Scientist: A single tryptophan sits among the many acidic residues of this site on the biotin attachment protein from Actinomycetes. Our binder is an antibody Fv, numbered sequentially along each chain.

The target is: MSEIVVPKWGLTVEEVTILEWYKKPGDPVAADEPVCLVETDKVTQEIVSQVDGTVLELLAEDGDEVPIGQPIAKLGP

The starting antibody is: VH: EVQLVQSGAEVKKPGASVKVSCKASGYTSTVHTIHWVRQAPGQGLEWIGGINRVIGIAKYRRKFQGRVTMTADTSTSTVYMELSSLRSEDTAVYYCTRLPRSIGDEGNDYWGQGTLVTVSS VL: DVQVTQSPSSLSASVGDRVTITCRSSQSIESGRRINLLSWYLHKPGKAPQLLIYGISNRASGVPDRFSGSGSGTDFTLTISSLQPEDFATYYCLQRLKQLATFGQGTKVEIK

A model of the two together, with the target as the first chain:
Amino acid sequence: MSEIVVPKWGLTVEEVTILEWYKKPGDPVAADEPVCLVETDKVTQEIVSQVDGTVLELLAEDGDEVPIGQPIAKLGP
Amino acid sequence: EVQLVQSGAEVKKPGASVKVSCKASGYTSTVHTIHWVRQAPGQGLEWIGGINRVIGIAKYRRKFQGRVTMTADTSTSTVYMELSSLRSEDTAVYYCTRLPRSIGDEGNDYWGQGTLVTVSS
Amino acid sequence: DVQVTQSPSSLSASVGDRVTITCRSSQSIESGRRINLLSWYLHKPGKAPQLLIYGISNRASGVPDRFSGSGSGTDFTLTISSLQPEDFATYYCLQRLKQLATFGQGTKVEIK
Repeated sequence: MSEIVVPKWGLTVEEVTILEWYKKPGDPVAADEPVCLVETDKVTQEIVSQVDGTVLELLAEDGDEVPIGQPIAKLGP
Repeated sequence: EVQLVQSGAEVKKPGASVKVSCKASGYTSTVHTIHWVRQAPGQGLEWIGGINRVIGIAKYRRKFQGRVTMTADTSTSTVYMELSSLRSEDTAVYYCTRLPRSIGDEGNDYWGQGTLVTVSS
Repeated sequence: DVQVTQSPSSLSASVGDRVTITCRSSQSIESGRRINLLSWYLHKPGKAPQLLIYGISNRASGVPDRFSGSGSGTDFTLTISSLQPEDFATYYCLQRLKQLATFGQGTKVEIK
């Protein structure tokens, strides 16, 4: 089991808002594939998976404000 | 089946605090954020705030900011809402619930039984 | 914060009537994920609220076909096609924007 975490995009960004998940539990995910859209200080970015896997659980809900480094999804094989 | 079970009724004096619990039982892997909603006598439903019990992140309606704190205890599958500096207008039935969101199990509805909080001098 | 206004505040109707309730938001709620942006609830005294419609138009589990939802932008409608005795209650819309949620003031549906 691995996790997708909110990456650090720069020195000043401390948190993101989850705008939209592109994946649901059970969906396949490829390495470098975008999994959700987030907002940082009025700029939108995408979070990608670092690994191949299958979504087991989405830990953050749409609308959540989550800090950098926070796990937001669990992946399985 | 998922159930949300709340703590019992409370009677408080103005200026005191109240802490209401909401325990999730049954299969709860799709109940991440617990929201708190109240209804004062003769009034409509009012959202207070919510807490993602898995991540531990909370958000509150601006009018309650500074008076409400929501916390989660993952070992007991329980969330808490504490409201401080109570006033008579805080007299209400307080509910914990899951509100609609888009991460699965969207068609199901879960509400606690409600907790009456009475603030009187 | 978003302001949500329901219309009417109350209405009188007979069993079998078609009932329409509207919900207006101060901000457009079409962003990101649409499915959980607007919901409708039924509430009776002494009971917890009951979800009727989520994501503007999807019926919750066990909700009869006579309930339907529609709308876009800032204007949304709950329709009860043929009012039944158990439908006399207060109805609320709930609008979500990010983590925040706002209920309308409610619409009381009373027997004529």

Colleague: Every structure and outcome here reflects a computed view of the interface, not a laboratory measurement. At the start, the heavy chain lies mainly along target E57 to V66, while the light chain reaches target E20, E39, G63 and D64. Each mutant is compared with the parent sequence, meaning the best design so far.

Scientist: How does heavy-chain R101T, in CDR-H3, compare with the start?

Colleague: It probably outperforms it and becomes the parent sequence. Arginine forms a salt bridge with target E61, whereas threonine hydrogen-bonds to it and still rests against it. Light-chain N36 gains contact with target D62, though light-chain K98 loses its salt bridge to target E39. A compact polar group may fit here better than a long, charged one.

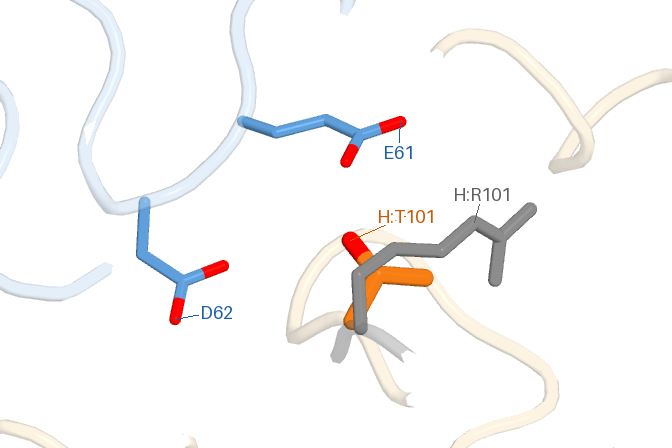
Heavy-chain R101T is shown with the old side chain in gray, the new one in orange, and target E61 and D62 in blue. Only one of the repeated predictions is pictured each time, with dashes for its possible hydrogen bonds; the text counts only contacts that most of the models share.

Scientist: Suppose light-chain R34H is introduced in CDR-L1. What happens to binding?

Colleague: Little change is predicted, so the parent sequence stays. Arginine only grazes target E20, and histidine makes no lasting contact, so there seems little to lose.

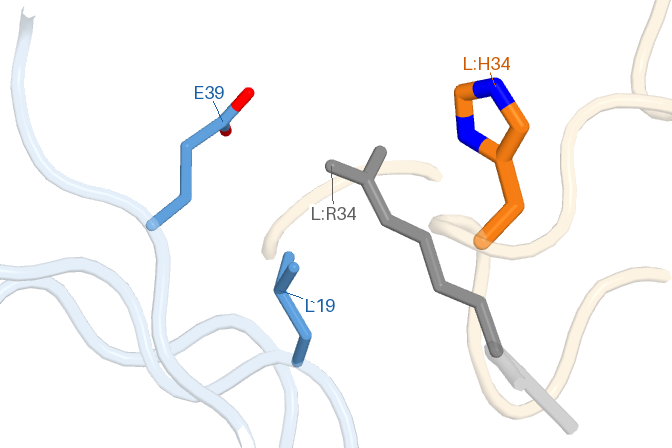
Light-chain R34H is shown with target L19 and E39.

Scientist: How does predicted affinity respond to heavy-chain N52Q, in CDR-H2?

Colleague: Predicted affinity falls sharply. Glutamine keeps asparagine's hydrogen bonds to target D64 and the target L59 backbone. However, heavy-chain I55 moves from target L59 and A60 to V66, and heavy-chain H32 loses its bond to the target L58 backbone. The extra methylene may displace the surrounding loops.

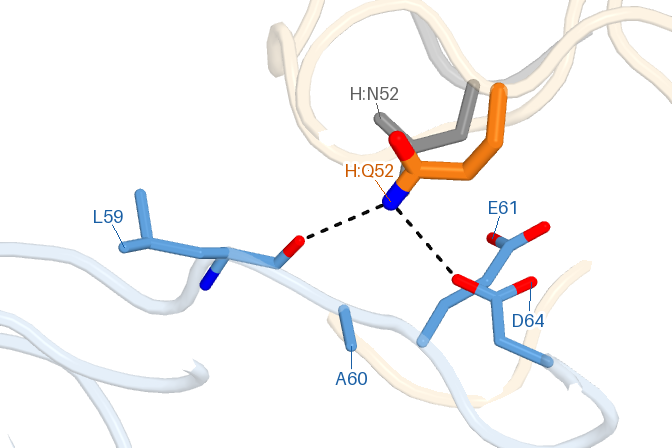
Heavy-chain N52Q is shown with target L59, A60, E61 and D64.

Scientist: If the parent sequence acquires heavy-chain N52Y, which way does binding move?

Colleague: Far downward, by prediction. This mutant has no reliably modelled placement, so its contacts are unknown. Plausibly, an aromatic ring cannot fit where the small amide meets the target backbone.

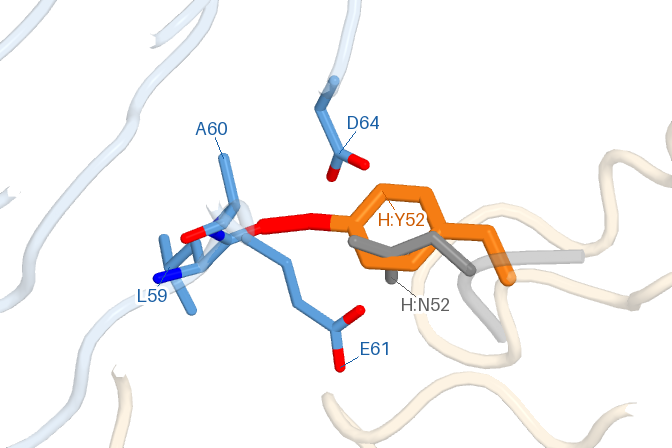
Heavy-chain N52Y is shown with target L59, A60, E61 and D64.

Scientist: True or false: light-chain R34A would impair recognition?

Colleague: False; predicted recognition stays steady, and the parent sequence stands. Alanine brushes target E20 much as arginine does. Together with histidine, it suggests that this position needs neither length nor charge.

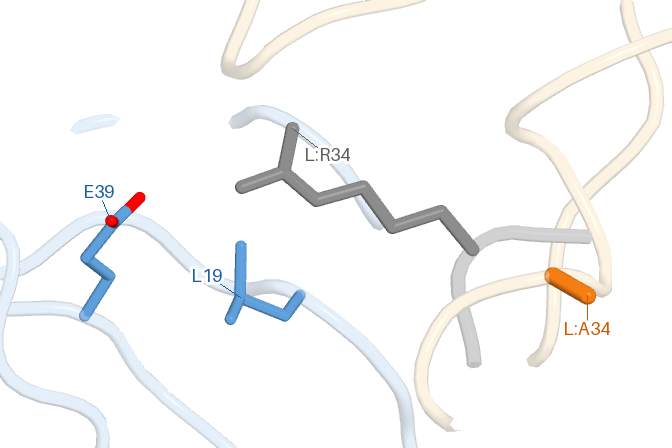
Light-chain R34A is shown with target L19 and E39.

Scientist: Evaluate heavy-chain I55W, in CDR-H2, against the parent sequence.

Colleague: It probably underperforms. Isoleucine covers target L59 and A60, while tryptophan lies over A60 and V66. Heavy-chain N52 loses its hydrogen bond to the target L59 backbone, and heavy-chain T33 loses one to target E61. The ring finds hydrophobic surface, but apparently at its neighbours' expense.

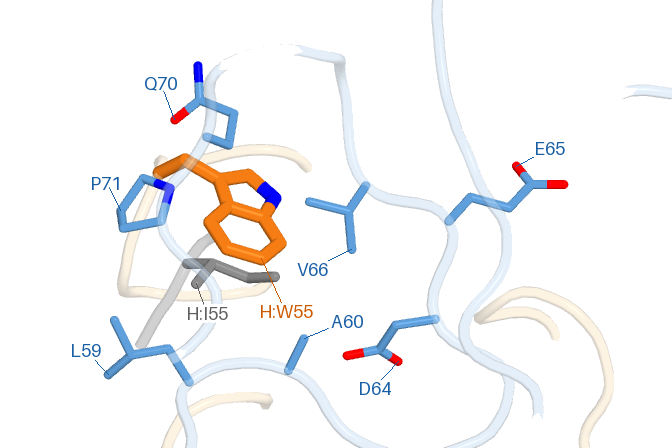
Heavy-chain I55W is shown with target residues including L59, A60 and V66.

Scientist: Suppose we introduce heavy-chain T101N. What happens to binding?

Colleague: It is expected to weaken. Asparagine touches and hydrogen-bonds to target E61 as threonine does, but light-chain N36 lets go of target D62, and heavy-chain V54 of target L59. Threonine's branched shape may therefore matter alongside its polarity.

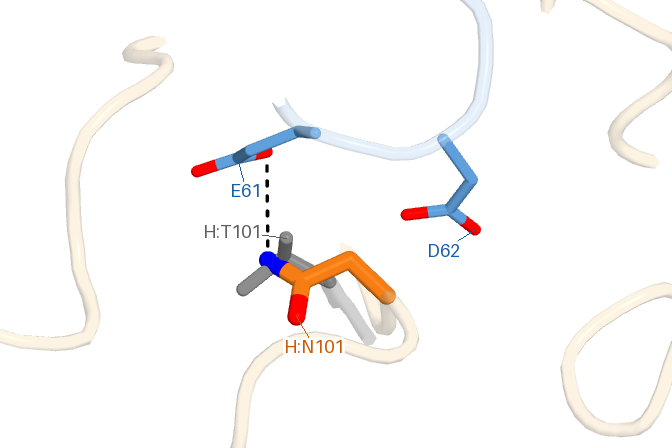
Heavy-chain T101N is shown with target E61 and D62.

Scientist: Describe the effect of light-chain Q99S, in CDR-L3.

Colleague: Predicted affinity rises, and the replacement joins the parent sequence. Glutamine lies against target G63, D64 and E65 and bonds to the G63 backbone. Serine only skims target T17, G63 and E65, while heavy-chain T33 gains a hydrogen bond to target D64. The smaller residue may leave the heavy chain room to settle.

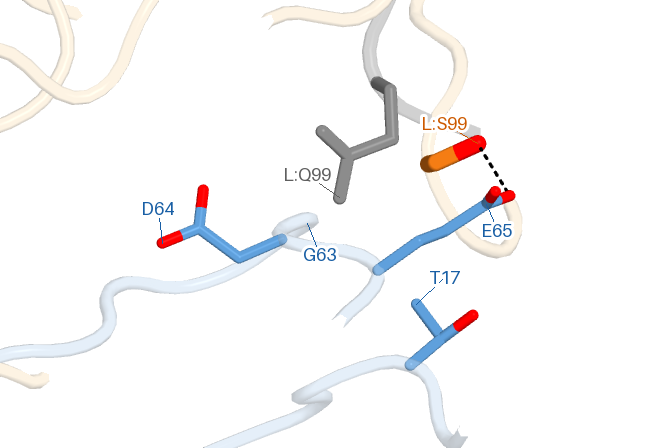
Light-chain Q99S is shown with target T17, G63, D64 and E65.

Scientist: Which direction would binding take with heavy-chain N52K?

Colleague: Steeply downward, the prediction says. Lysine forms salt bridges with target E61 and D64 but gives up asparagine's bond to the target L59 backbone. Heavy-chain H32 and T33 also lose hydrogen bonds, to target L58 and D64 respectively. Complementary charge seems unable to make up for a poor fit.

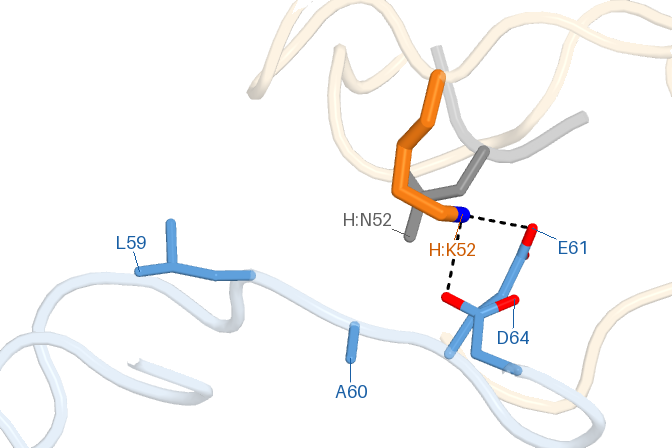
Heavy-chain N52K is shown with target L59, A60, E61 and D64.

Scientist: True or false: heavy-chain P100L, in CDR-H3, would impair recognition?

Colleague: True; predicted recognition suffers badly. Neither residue holds the target, so direct contacts don't explain it. Heavy-chain E106 loses its salt bridge with target K24, and light-chain R96 its bond to the target D62 backbone. Proline's rigid ring may be shaping the loop.

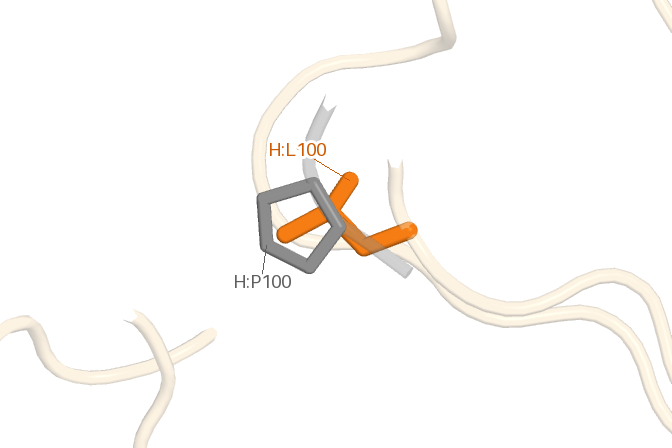
Heavy-chain P100L is shown with no target residue near enough to draw.

Scientist: How does heavy-chain G104D, in the same loop, compare with the parent sequence?

Colleague: It probably does better, and it is carried forward. Glycine lightly touches target K24, while aspartate has no stable partner. Elsewhere, heavy-chain S29 and H32 gain contacts with target E57, and heavy-chain T30 with target P25, although some heavy-chain contacts with target L59, E61 and D64 go. The benefit looks indirect, and its cause is unclear.

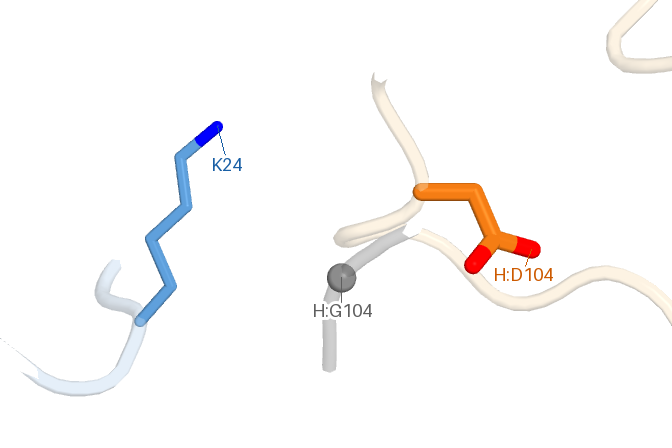
Heavy-chain G104D is shown with target K24.

Scientist: Suppose heavy-chain I57T goes into CDR-H2. What follows?

Colleague: Predicted binding hardly changes, so isoleucine stays. Its packing against target E65 and V66 gives way to a hydrogen bond from threonine to the E65 backbone, apparently an even trade.

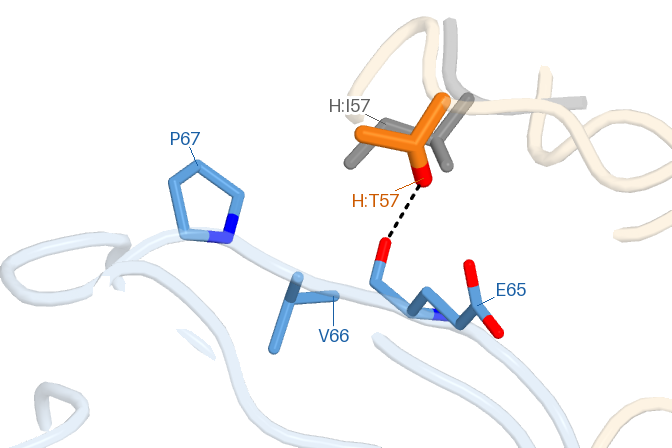
Heavy-chain I57T is shown with target E65, V66 and P67.

Scientist: Describe the effect of light-chain R96K, in CDR-L3.

Colleague: Predicted affinity drops a long way. Arginine hydrogen-bonds to the target D62 backbone, whereas lysine forms a salt bridge with that residue's side chain. Light-chain I35 loses hold of target E20, and light-chain S99 loses a hydrogen bond to target E65. Arginine's reach and bonding geometry seem to count for more than charge alone.

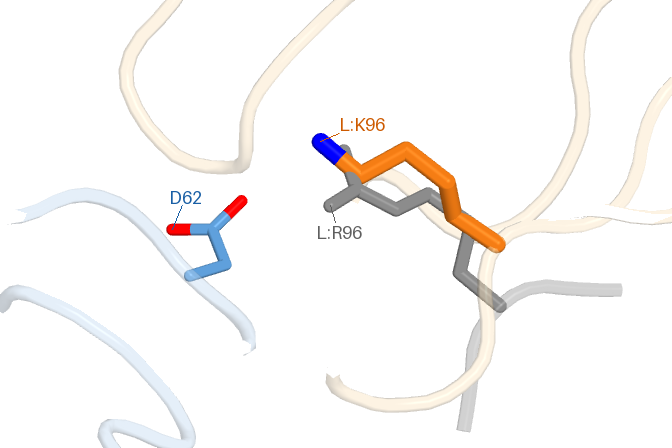
Light-chain R96K is shown with target D62.

Scientist: If CDR-H3 acquires heavy-chain I103S, where does binding go?

Colleague: It is predicted to go far down. Isoleucine nestles against target W21, K24 and L58, whose ring and carbon chains offer a nonpolar patch. Serine bonds to target D62 instead, and CDR-H1 contacts with target E57 and P25 are lost. The new hydrogen bonds probably cannot repay the hydrophobic packing.

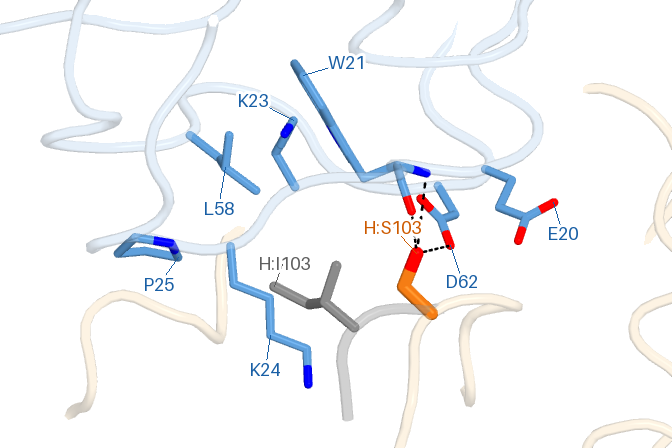
Heavy-chain I103S is shown with target residues including W21, K24, L58 and D62.

Scientist: True or false: heavy-chain T101D would impair recognition?

Colleague: True; a severe loss is predicted. In this parent sequence, threonine only brushes target E61 and D62. Aspartate brings a negative charge close to both, so repulsion is the likely cause.

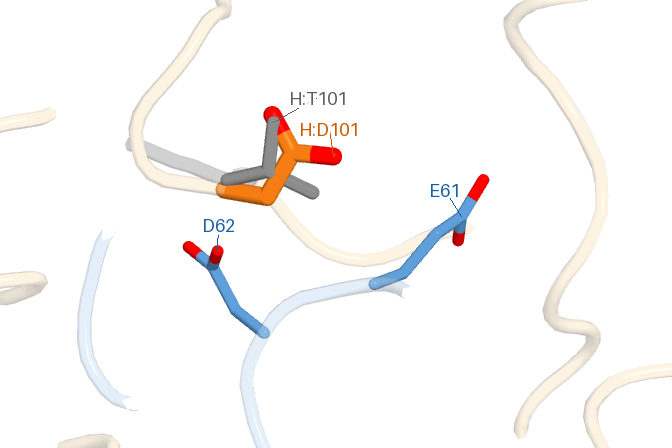
Heavy-chain T101D is shown with target E61 and D62.

Scientist: Evaluate light-chain R96Y against the parent sequence.

Colleague: It probably underperforms by a wide margin. Tyrosine leans on target G63 without arginine's bond to the target D62 backbone. The antibody shifts on the target, and CDR-H1 loses contacts with target E57 and P25. This suggests that arginine helps position both chains.

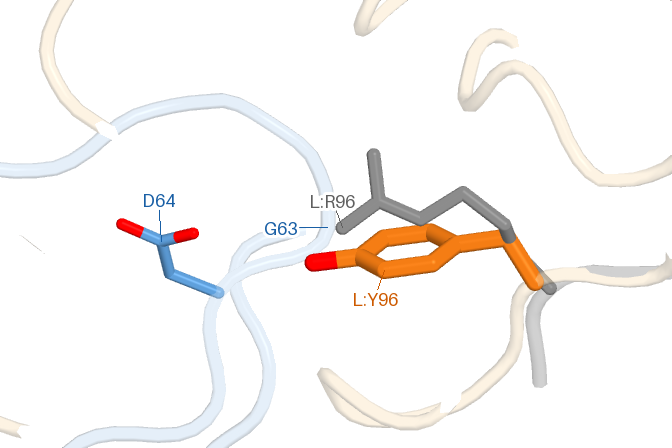
Light-chain R96Y is shown with target G63 and D64, the old binder overlaid on the new pose.

Scientist: Suppose light-chain I35T is introduced in CDR-L1. What happens?

Colleague: Binding is expected to stay about level, and the parent sequence is kept. Both residues touch target E20 and bond to it through their own backbone. Threonine adds a side-chain hydrogen bond there, with no evident benefit.

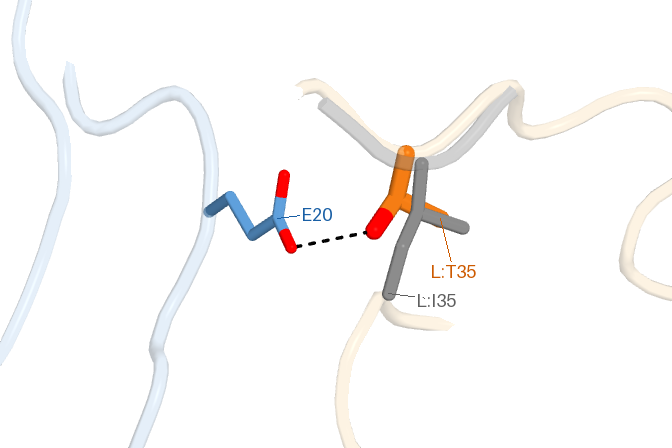
Light-chain I35T is shown with target E20.

Scientist: Describe the effect of heavy-chain S102H, in CDR-H3.

Colleague: Predicted affinity falls steeply. Serine sits against target E20 and hydrogen-bonds to target D62 and the target W21 backbone. Histidine keeps only the bond from its own backbone to target D62, and heavy-chain I103 loses contact with target K24. The ring is probably too large for a space that suits a hydroxyl.

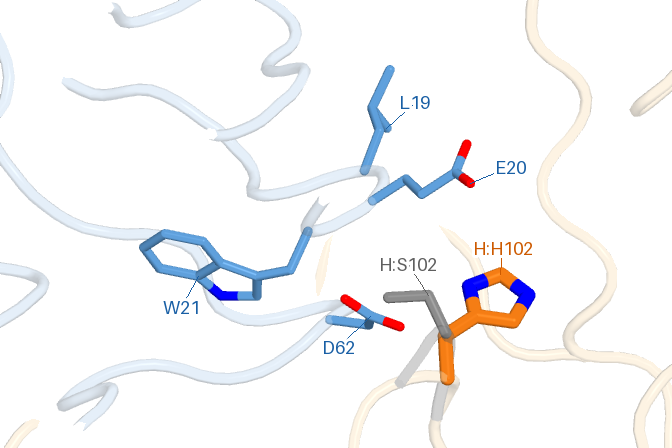
Heavy-chain S102H is shown with target L19, E20, W21 and D62.

Scientist: Which design ranks highest overall?

Colleague: The one combining heavy-chain R101T and G104D with light-chain Q99S. It is predicted to be far better than the start, and its interface is modelled with confidence.

Its sequence is: VH: EVQLVQSGAEVKKPGASVKVSCKASGYTSTVHTIHWVRQAPGQGLEWIGGINRVIGIAKYRRKFQGRVTMTADTSTSTVYMELSSLRSEDTAVYYCTRLPTSIDDEGNDYWGQGTLVTVSS VL: DVQVTQSPSSLSASVGDRVTITCRSSQSIESGRRINLLSWYLHKPGKAPQLLIYGISNRASGVPDRFSGSGSGTDFTLTISSLQPEDFATYYCLQRLKSLATFGQGTKVEIK

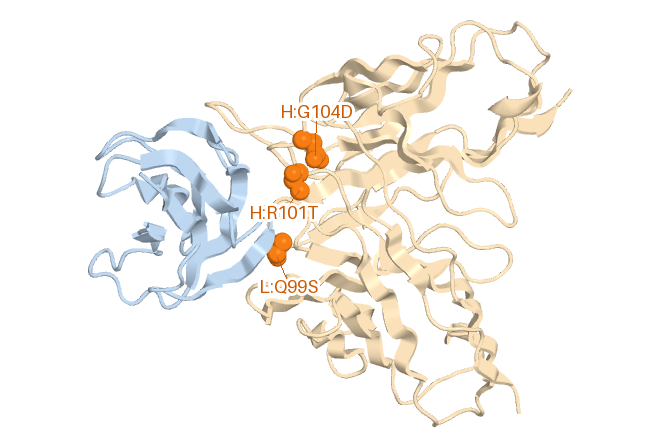
The final complex is shown with the target in pale blue, the binder in pale orange, and the side chains of heavy-chain R101T and G104D and light-chain Q99S as orange spheres.

Scientist: So what does this target want from a binder?

Colleague: The predictions favor closely fitted hydrogen bonds beside a hydrophobic anchor. Heavy-chain N52, heavy-chain S102 and light-chain R96 reach the target backbone at L59, W21 and D62 respectively, while heavy-chain I103 covers the patch around target W21. In support, they favor heavy-chain proline at 100, threonine at 101, aspartate at 104 and isoleucine over tryptophan at 55, with a small serine at light-chain 99. Light-chain 34 and 35 and heavy-chain 57 tolerate the replacements tried.

They argue against enlarging heavy-chain 52 or 102, making heavy-chain 103 small and polar, replacing light-chain R96, or placing an acid beside target E61 and D62. Acidic as the site is, a salt bridge alone is not enough: at heavy-chain 52 and 101 and light-chain 96, the predictions prefer a hydrogen-bonding residue to the one that pairs charges.